Student: The target is the bacterial large ribosomal subunit protein bL17, with this sequence: MRHRKAGRKLNRTTSHRLMMLRNMVTSLFEHERIETTEAKAKELRSLAERLVTLGKRGDLHARRQALKVINSKKVVQKLFNEIAPRFAKKNGGYTHILKTRTRPGDGSALAIVELIPAEGEEKRVGEKPTKKKKGAKGGS

The starting minibinder is: QSEEEEEEELFAELAEEYEKVIESKSKKLMKKMRKKLRKAEKKYPDSSNITALIMMFEYKVAEEQ

Computed backbone of the complex, before any changes:
Amino acid sequence: MRHRKAGRKLNRTTSHRLMMLRNMVTSLFEHERIETTEAKAKELRSLAERLVTLGKRGDLHARRQALKVINSKKVVQKLFNEIAPRFAKKNGGYTHILKTRTRPGDGSALAIVELIPAEGEEKRVGEKPTKKKKGAKGGS
Amino acid sequence: QSEEEEEEELFAELAEEYEKVIESKSKKLMKKMRKKLRKAEKKYPDSSNITALIMMFEYKVAEEQ
Repeated sequence: MRHRKAGRKLNRTTSHRLMMLRNMVTSLFEHERIETTEAKAKELRSLAERLVTLGKRGDLHARRQALKVINSKKVVQKLFNEIAPRFAKKNGGYTHILKTRTRPGDGSALAIVELIPAEGEEKRVGEKPTKKKKGAKGGS
Repeated sequence: QSEEEEEEELFAELAEEYEKVIESKSKKLMKKMRKKLRKAEKKYPDSSNITALIMMFEYKVAEEQ
């Protein structure tokens, strides 16, 4: 009897959000830019940056892991052949989250997530000039 | 219960636990979570969702370094 008590209707809101993040990361690598809520942007970054690290390794195991998450072979090829080499000399910080506006209706904070270009100029104070401009994390 | 349903139930449990563990910032809970994720990966090595959750977890753990 224990197994029949409400087992099929567990709260799966987190699970659905994670499934959606896989589609979002595929779009991010395809278009190098995506708009979403700030909360989702932070989770998307977690997945995207790990995938870029796999692309920098470039071995068969890394490709297999990426294919489990990204449903498009074309996008995985782009990740490994074009995107990851862009960051060969960079250790982390491959994405940029830019807060934009508040969504009408529900008040959600919106943000743009984009891949940083290989020239790396965005990691200087110019990436968010209206922010603290020095030590963007927590205003240091 | 089919293998697909078992995988979906395990993933849902892990995803909910993941959020609590990351929010807690407890290294002890993170160690336990990693063990659960490794066990789930071994049981369902082809699961896209478990693989994605592991990637997100390891990024968050490394961010605490």

All structures and effects of swaps discussed here are computed predictions, not measurements.

The first candidate is K60S, at a binder lysine that only grazes the target's S46. Does it reduce the binder's hold?

Tutor: No, the predicted hold is about the same. Serine also grazes S46, and the binder's E16 gains contact with the target's L10. The long lysine on helix 3 seems to contribute little. The starting design stays.

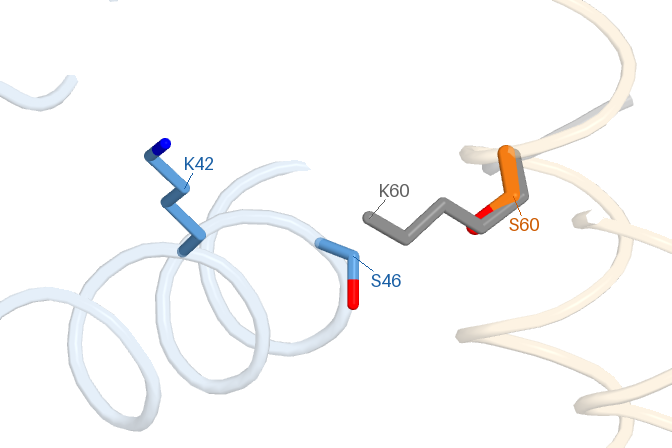
K60S near the target's K42 and S46, with the old side chain gray, the new one orange and target residues blue. Dashes in these pictures mark polar contacts in a single prediction; a bond that most other predictions lack is treated as absent in the text.

Student: The binder's Y59, on helix 3, rests against the target's S46 and E49. What is the net effect of Y59K?

Tutor: A net loss in predicted binding, with no reliable placement of the binder. Lysine could in principle pair with E49, but a flexible, charged chain probably cannot replace the ring's broad packing surface.

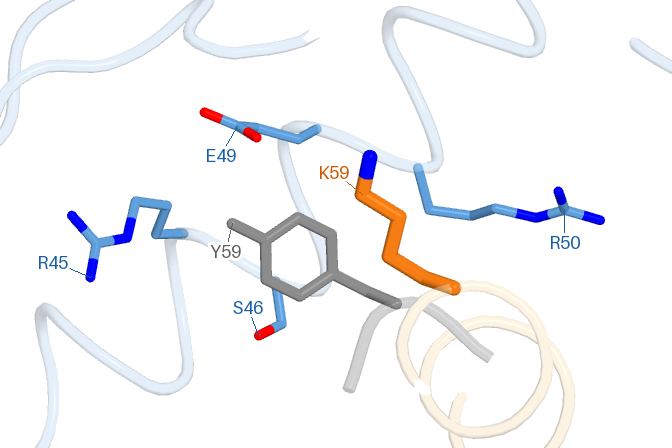
Y59K with the target's R45, S46, E49 and R50.

Student: The binder's loop residue S47 has no lasting contact with the target. Is S47N predicted to strengthen or weaken binding?

Tutor: It is predicted to strengthen it greatly, making this the best design so far. N47 has no lasting contact either, but the binder's N49 now hydrogen-bonds to the backbone of the target's S15 and meets its L18. The binder's F11 gains the target's T14, while its A15 and M56 lose the target's T14 and L18, respectively. The effect looks indirect, perhaps through how the loop seats helix 3.

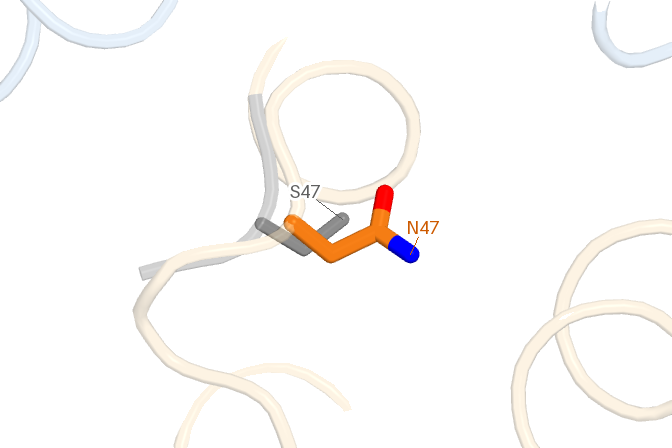
S47N, with no target residue near enough to draw.

Student: With S47N kept, suppose we swap in E8Y and M55W. The binder's E8, on helix 1, touches the target's N11 and hydrogen-bonds to its S15. M55, on helix 3, nestles among the target's L47, R50, L51, L54, Q65 and V69. Is that an upgrade?

Tutor: No, a large predicted downgrade, with no dependable bound arrangement. Tryptophan may be too bulky for that largely hydrophobic pocket, though either swap could be responsible.

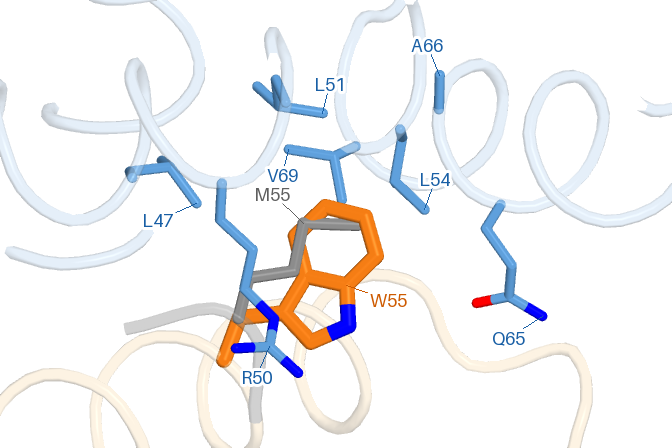
M55W among the target's L47, R50, L51, L54, Q65, A66 and V69.

Student: E8M changes that same glutamate, and E58R replaces a helix 3 glutamate lying against the target's R50. Together, good idea or bad?

Tutor: Bad idea; predicted binding drops. M8 only brushes the target's R12 and M19, and the binder's N49 loses its new contacts. R58 still touches the target's R50, now setting positive beside positive. Both that repulsion and the lost E8 hydrogen bond are plausible causes.

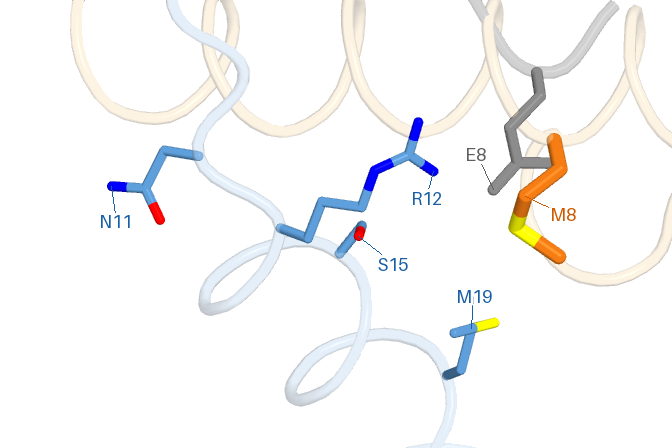
E8M with the target's N11, R12, S15 and M19.

Student: The binder's S48, on helix 3, touches the target's R22 and hydrogen-bonds to the backbone of its K68. Does S48H, paired with E8N beside the target's N11 and S15, reduce the hold?

Tutor: Yes, the predicted hold is much reduced. H48 keeps serine's contacts and adds a hydrogen bond to R22, while N8 scarcely reaches S15. Losing glutamate's contacts may outweigh that addition, but the swaps cannot be separated here.

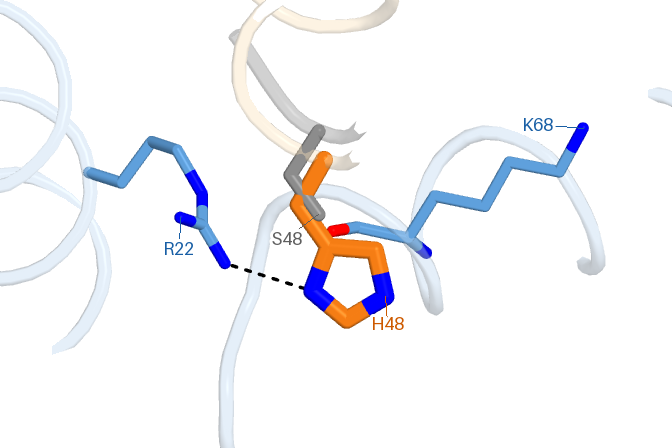
S48H with the target's R22 and K68.

Student: What is the net effect of S48K alone, at that serine beside the target's R22 and K68?

Tutor: Essentially no net effect is predicted, so serine stays. Lysine lies against both residues and trades the K68 backbone hydrogen bond for one to the target's N71. The binder's N49 also bonds to the backbone of the target's M19. These changes may roughly cancel.

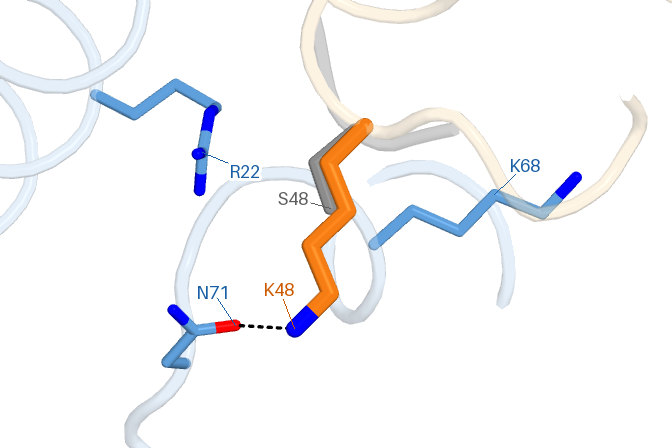
S48K with the target's R22, K68 and N71.

Student: Is E8R alone, replacing the glutamate that meets the target's N11 and S15, predicted to strengthen or weaken binding?

Tutor: It is predicted to weaken it. Arginine only skims N11, and the S15 hydrogen bond disappears. This stretch of the target is rich in basic residues, so glutamate probably suits it better than a neutral or positive side chain.

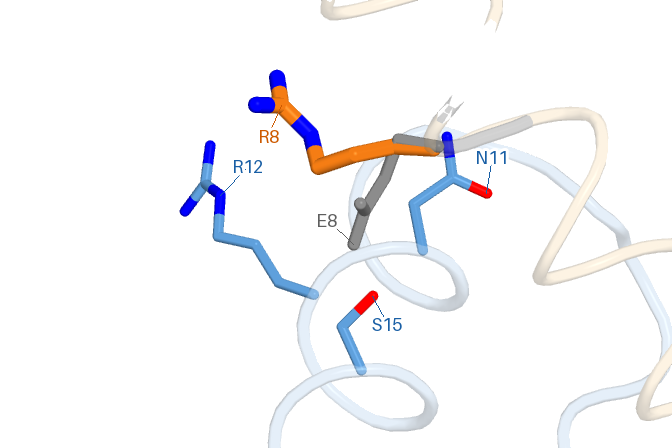
E8R with the target's N11, R12 and S15.

Student: Suppose we swap in A52F and Y59F on helix 3. A52 sits against the target's R22, L47 and V69, and Y59 now against its R45, S46 and E49. Is that an upgrade?

Tutor: No, a predicted downgrade, and the binder shifts. F52 additionally reaches the target's L18, while F59 keeps S46 but exchanges R45 and E49 for the target's R50. A ring in alanine's small space may push the binder aside, although Y59F could also contribute.

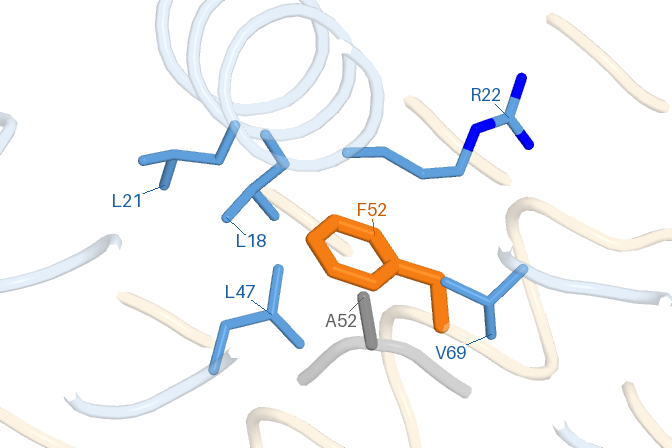
A52F with the target's L18, L21, R22, L47 and V69.

Student: S48D and M55D replace the serine beside the target's R22 and K68 and the methionine in its leucine-lined pocket. Good idea or bad?

Tutor: Bad idea; predicted binding drops sharply, and no convincing placement emerges. Aspartate at 55 would leave space unfilled and put a charge among hydrophobic side chains, where giving up its surrounding water is costly. That seems the likelier cause, but S48D may share the blame.

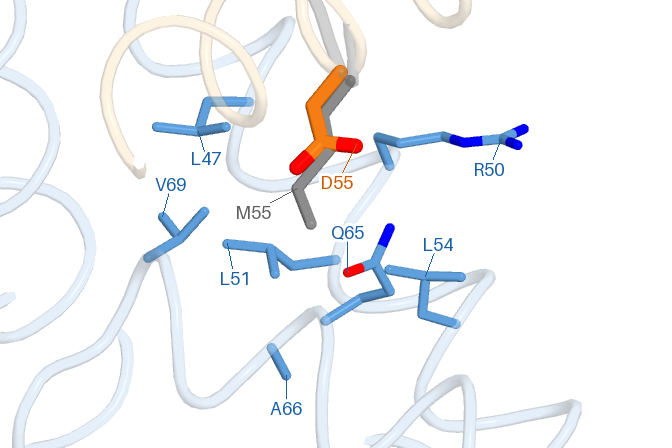
M55D, laid onto the earlier design's pose, among the target's L47, R50, L51, L54, Q65, A66 and V69.

Student: Y59F by itself removes the hydroxyl from the ring beside the target's R45, S46 and E49. Does that reduce the hold?

Tutor: Yes, the predicted hold is far weaker, and the binder's position becomes uncertain. The hydroxyl might help on that polar surface in this particular design, but the contacts do not explain so large a loss.

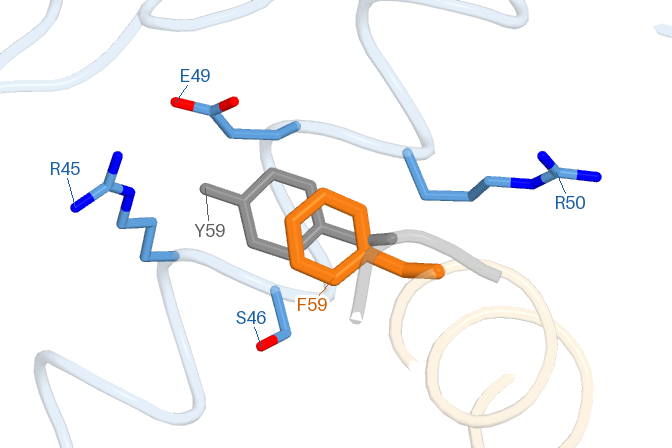
Y59F with the target's R45, S46, E49 and R50.

Student: The next candidate pairs Y59F with F11L. The binder's F11, on helix 1, lies against the target's T14, S15 and L18. What is the net effect?

Tutor: A net gain in predicted binding, so both swaps join S47N in the best design so far. L11 keeps phenylalanine's partners, F59 touches the target's S46 and E49 but not its R45, and the binder's A12 loses the target's N11. Those contacts do not account for the gain. Perhaps the smaller leucine lets the helices settle in a way that suits F59. Since Y59F alone fares badly, its effect appears to depend on the rest of the binder, though no candidate shows what F11L does by itself.

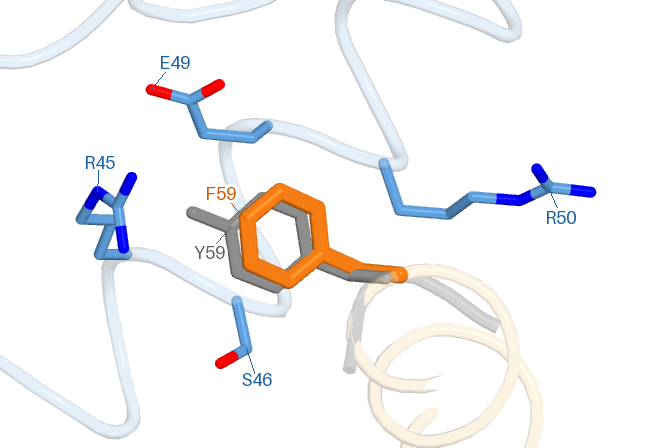
Y59F, in the candidate that also carries F11L, with the target's R45, S46, E49 and R50.

Student: On the binder's helix 2, L37 makes no consistent contact with the target, and E41 only brushes the target's Q65 and K68. Are L37F and E41D together predicted to strengthen or weaken binding?

Tutor: Neither; predicted binding stays about the same, and neither swap is kept. F37 still has no regular partner, and the shorter D41 just grazes K68. Both positions are probably too peripheral for these changes to matter much.

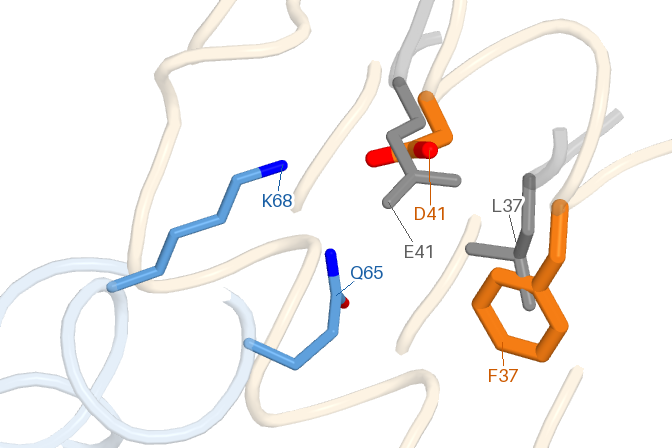
E41D and L37F with the target's Q65 and K68.

Student: Suppose we swap in P45W and M55Y. The binder's loop residue P45 hydrogen-bonds through its backbone to the target's K68, and M55 still sits among the target's L47, R50, L51, L54, Q65 and V69. Is that an upgrade?

Tutor: No, a large predicted downgrade. W45 keeps the backbone bond, and Y55 stays in the pocket and hydrogen-bonds to Q65, so the contacts show no obvious defect. A rigid ring may fit less comfortably than flexible methionine, or losing proline may loosen the loop. An extra hydrogen bond does not guarantee a better design.

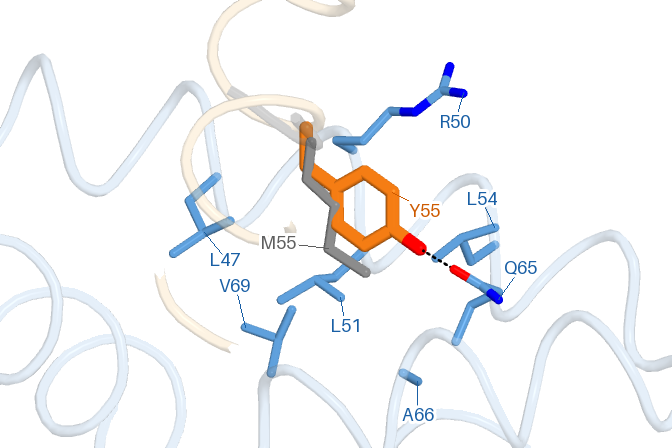
M55Y among the target's L47, R50, L51, L54, Q65, A66 and V69.

Student: The binder's A52 now rests against the target's R22 and L47. A52W: good idea or bad?

Tutor: Bad idea; predicted binding falls steeply. Tryptophan adds contacts with the target's L18, L21 and V69, including a hydrogen bond to the L18 backbone, but the binder moves. Its L11 loses the target's T14, S15 and L18, while the binder's A15 and E19 meet T14 instead. The large ring probably acts as a wedge, gaining local contacts at the expense of the overall fit.

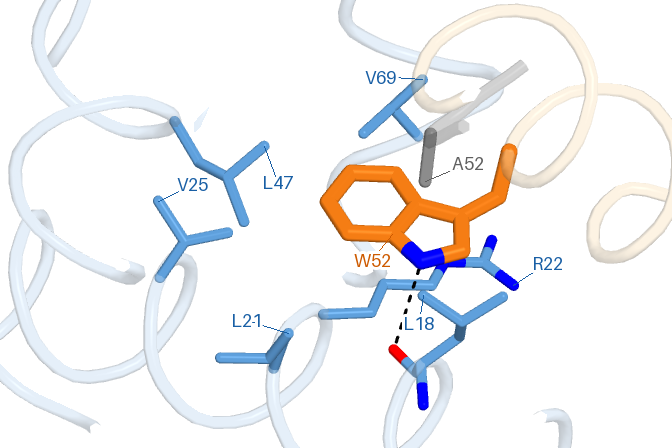
A52W with the target's L18, L21, R22, V25, L47 and V69.

Student: S48 still touches the target's R22 and bonds to the backbone of its K68. With F11L and Y59F in place, does S48K reduce the hold?

Tutor: No, the predicted hold is again about the same, and serine stays. Lysine once more lies along R22 and K68 and hydrogen-bonds to the target's N71. This spot seems open enough for a long polar side chain to find another partner.

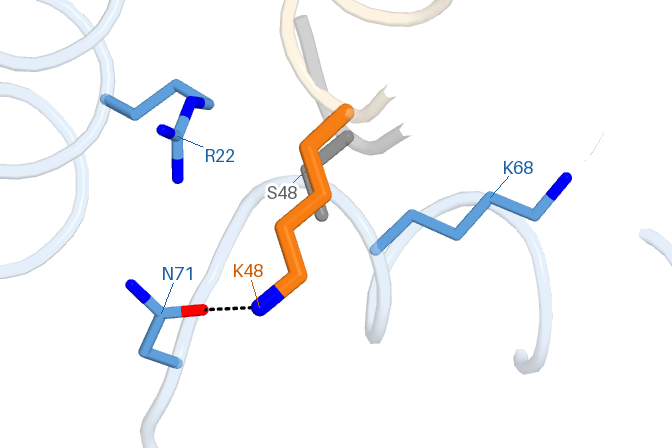
S48K beside the target's R22, K68 and N71.

Student: The binder's M33, on helix 2, has no persistent contact with the target. What is the net effect of M33L?

Tutor: No appreciable net effect is predicted, so methionine stays. Leucine does not engage the target either, and exchanging similar hydrophobic residues here probably leaves the binding face undisturbed.

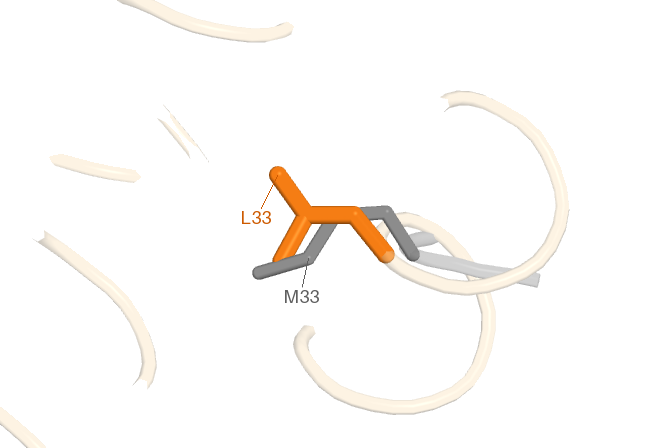
M33L, with no target residue near enough to draw.

Student: A52L changes the alanine against the target's R22 and L47, and E58A the glutamate against its R50. Is the pair predicted to strengthen or weaken binding?

Tutor: It is predicted to weaken it greatly. L52 additionally reaches the target's L18 and L21, but A58 hardly meets R50, and the binder's M56 loses the target's S46. Crowding at 52 would agree with the phenylalanine and tryptophan candidates, though removing a negative charge beside R50 may also cost something.

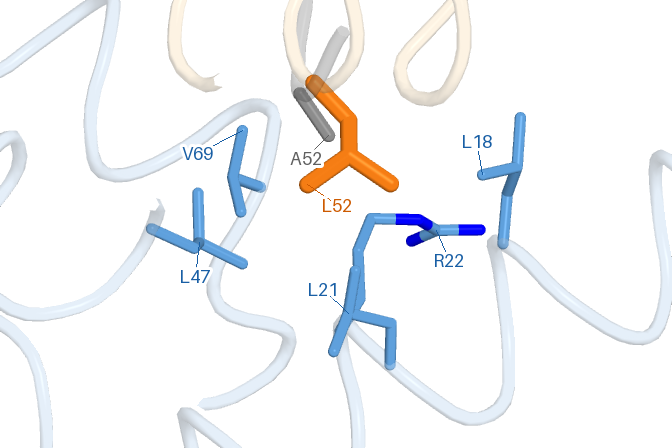
A52L with the target's L18, L21, R22, L47 and V69.

Student: Which design is best overall?

Tutor: The one carrying F11L, S47N and Y59F. It is predicted to bind far better than the starting design, with a confidently modelled interface. Its sequence is: QSEEEEEEELLAELAEEYEKVIESKSKKLMKKMRKKLRKAEKKYPDNSNITALIMMFEFKVAEEQ

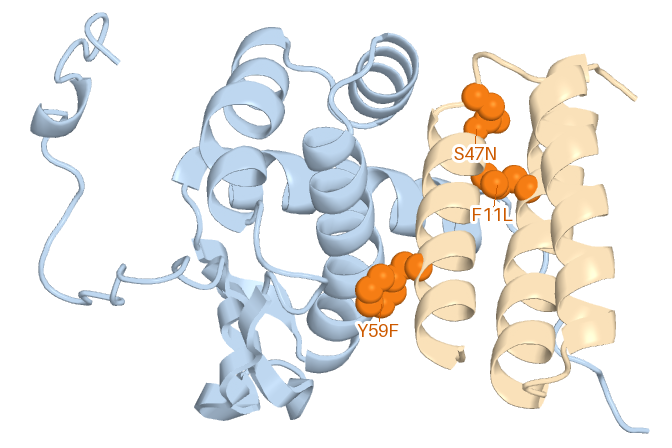
The whole final complex, with the target pale blue, the binder pale orange and the side chains changed by F11L, S47N and Y59F as orange spheres.

Student: What does this target want from a binder?

Tutor: The predictions favor a hydrophobic face on helix 3, closely matched in size to the target. The binder's flexible M55 fills the pocket around the target's L47, L51, L54 and V69, and its M56 lies against the target's L21, S46 and L47. Binder position 52 does best as a small alanine, and 59 as an aromatic ring, with phenylalanine favored only alongside leucine at 11, which rests on the target's T14, S15 and L18.

Polar residues surround that face. The binder's P45 backbone and S48 hydrogen-bond to the target's K68, and its N49 to the target's R22 and M19 backbone. Asparagine is favored at binder position 47, apparently acting indirectly. Glutamates seem to suit the edges, with the binder's E8, E58 and E63 beside the target's N11, R50 and R45, respectively.

The predictions argue against bulk at binder position 52 and positive charge at 8 or 59. Rings or a charge at 55, and replacing the glutamate at 58, also look unfavorable, though that evidence comes only from paired swaps.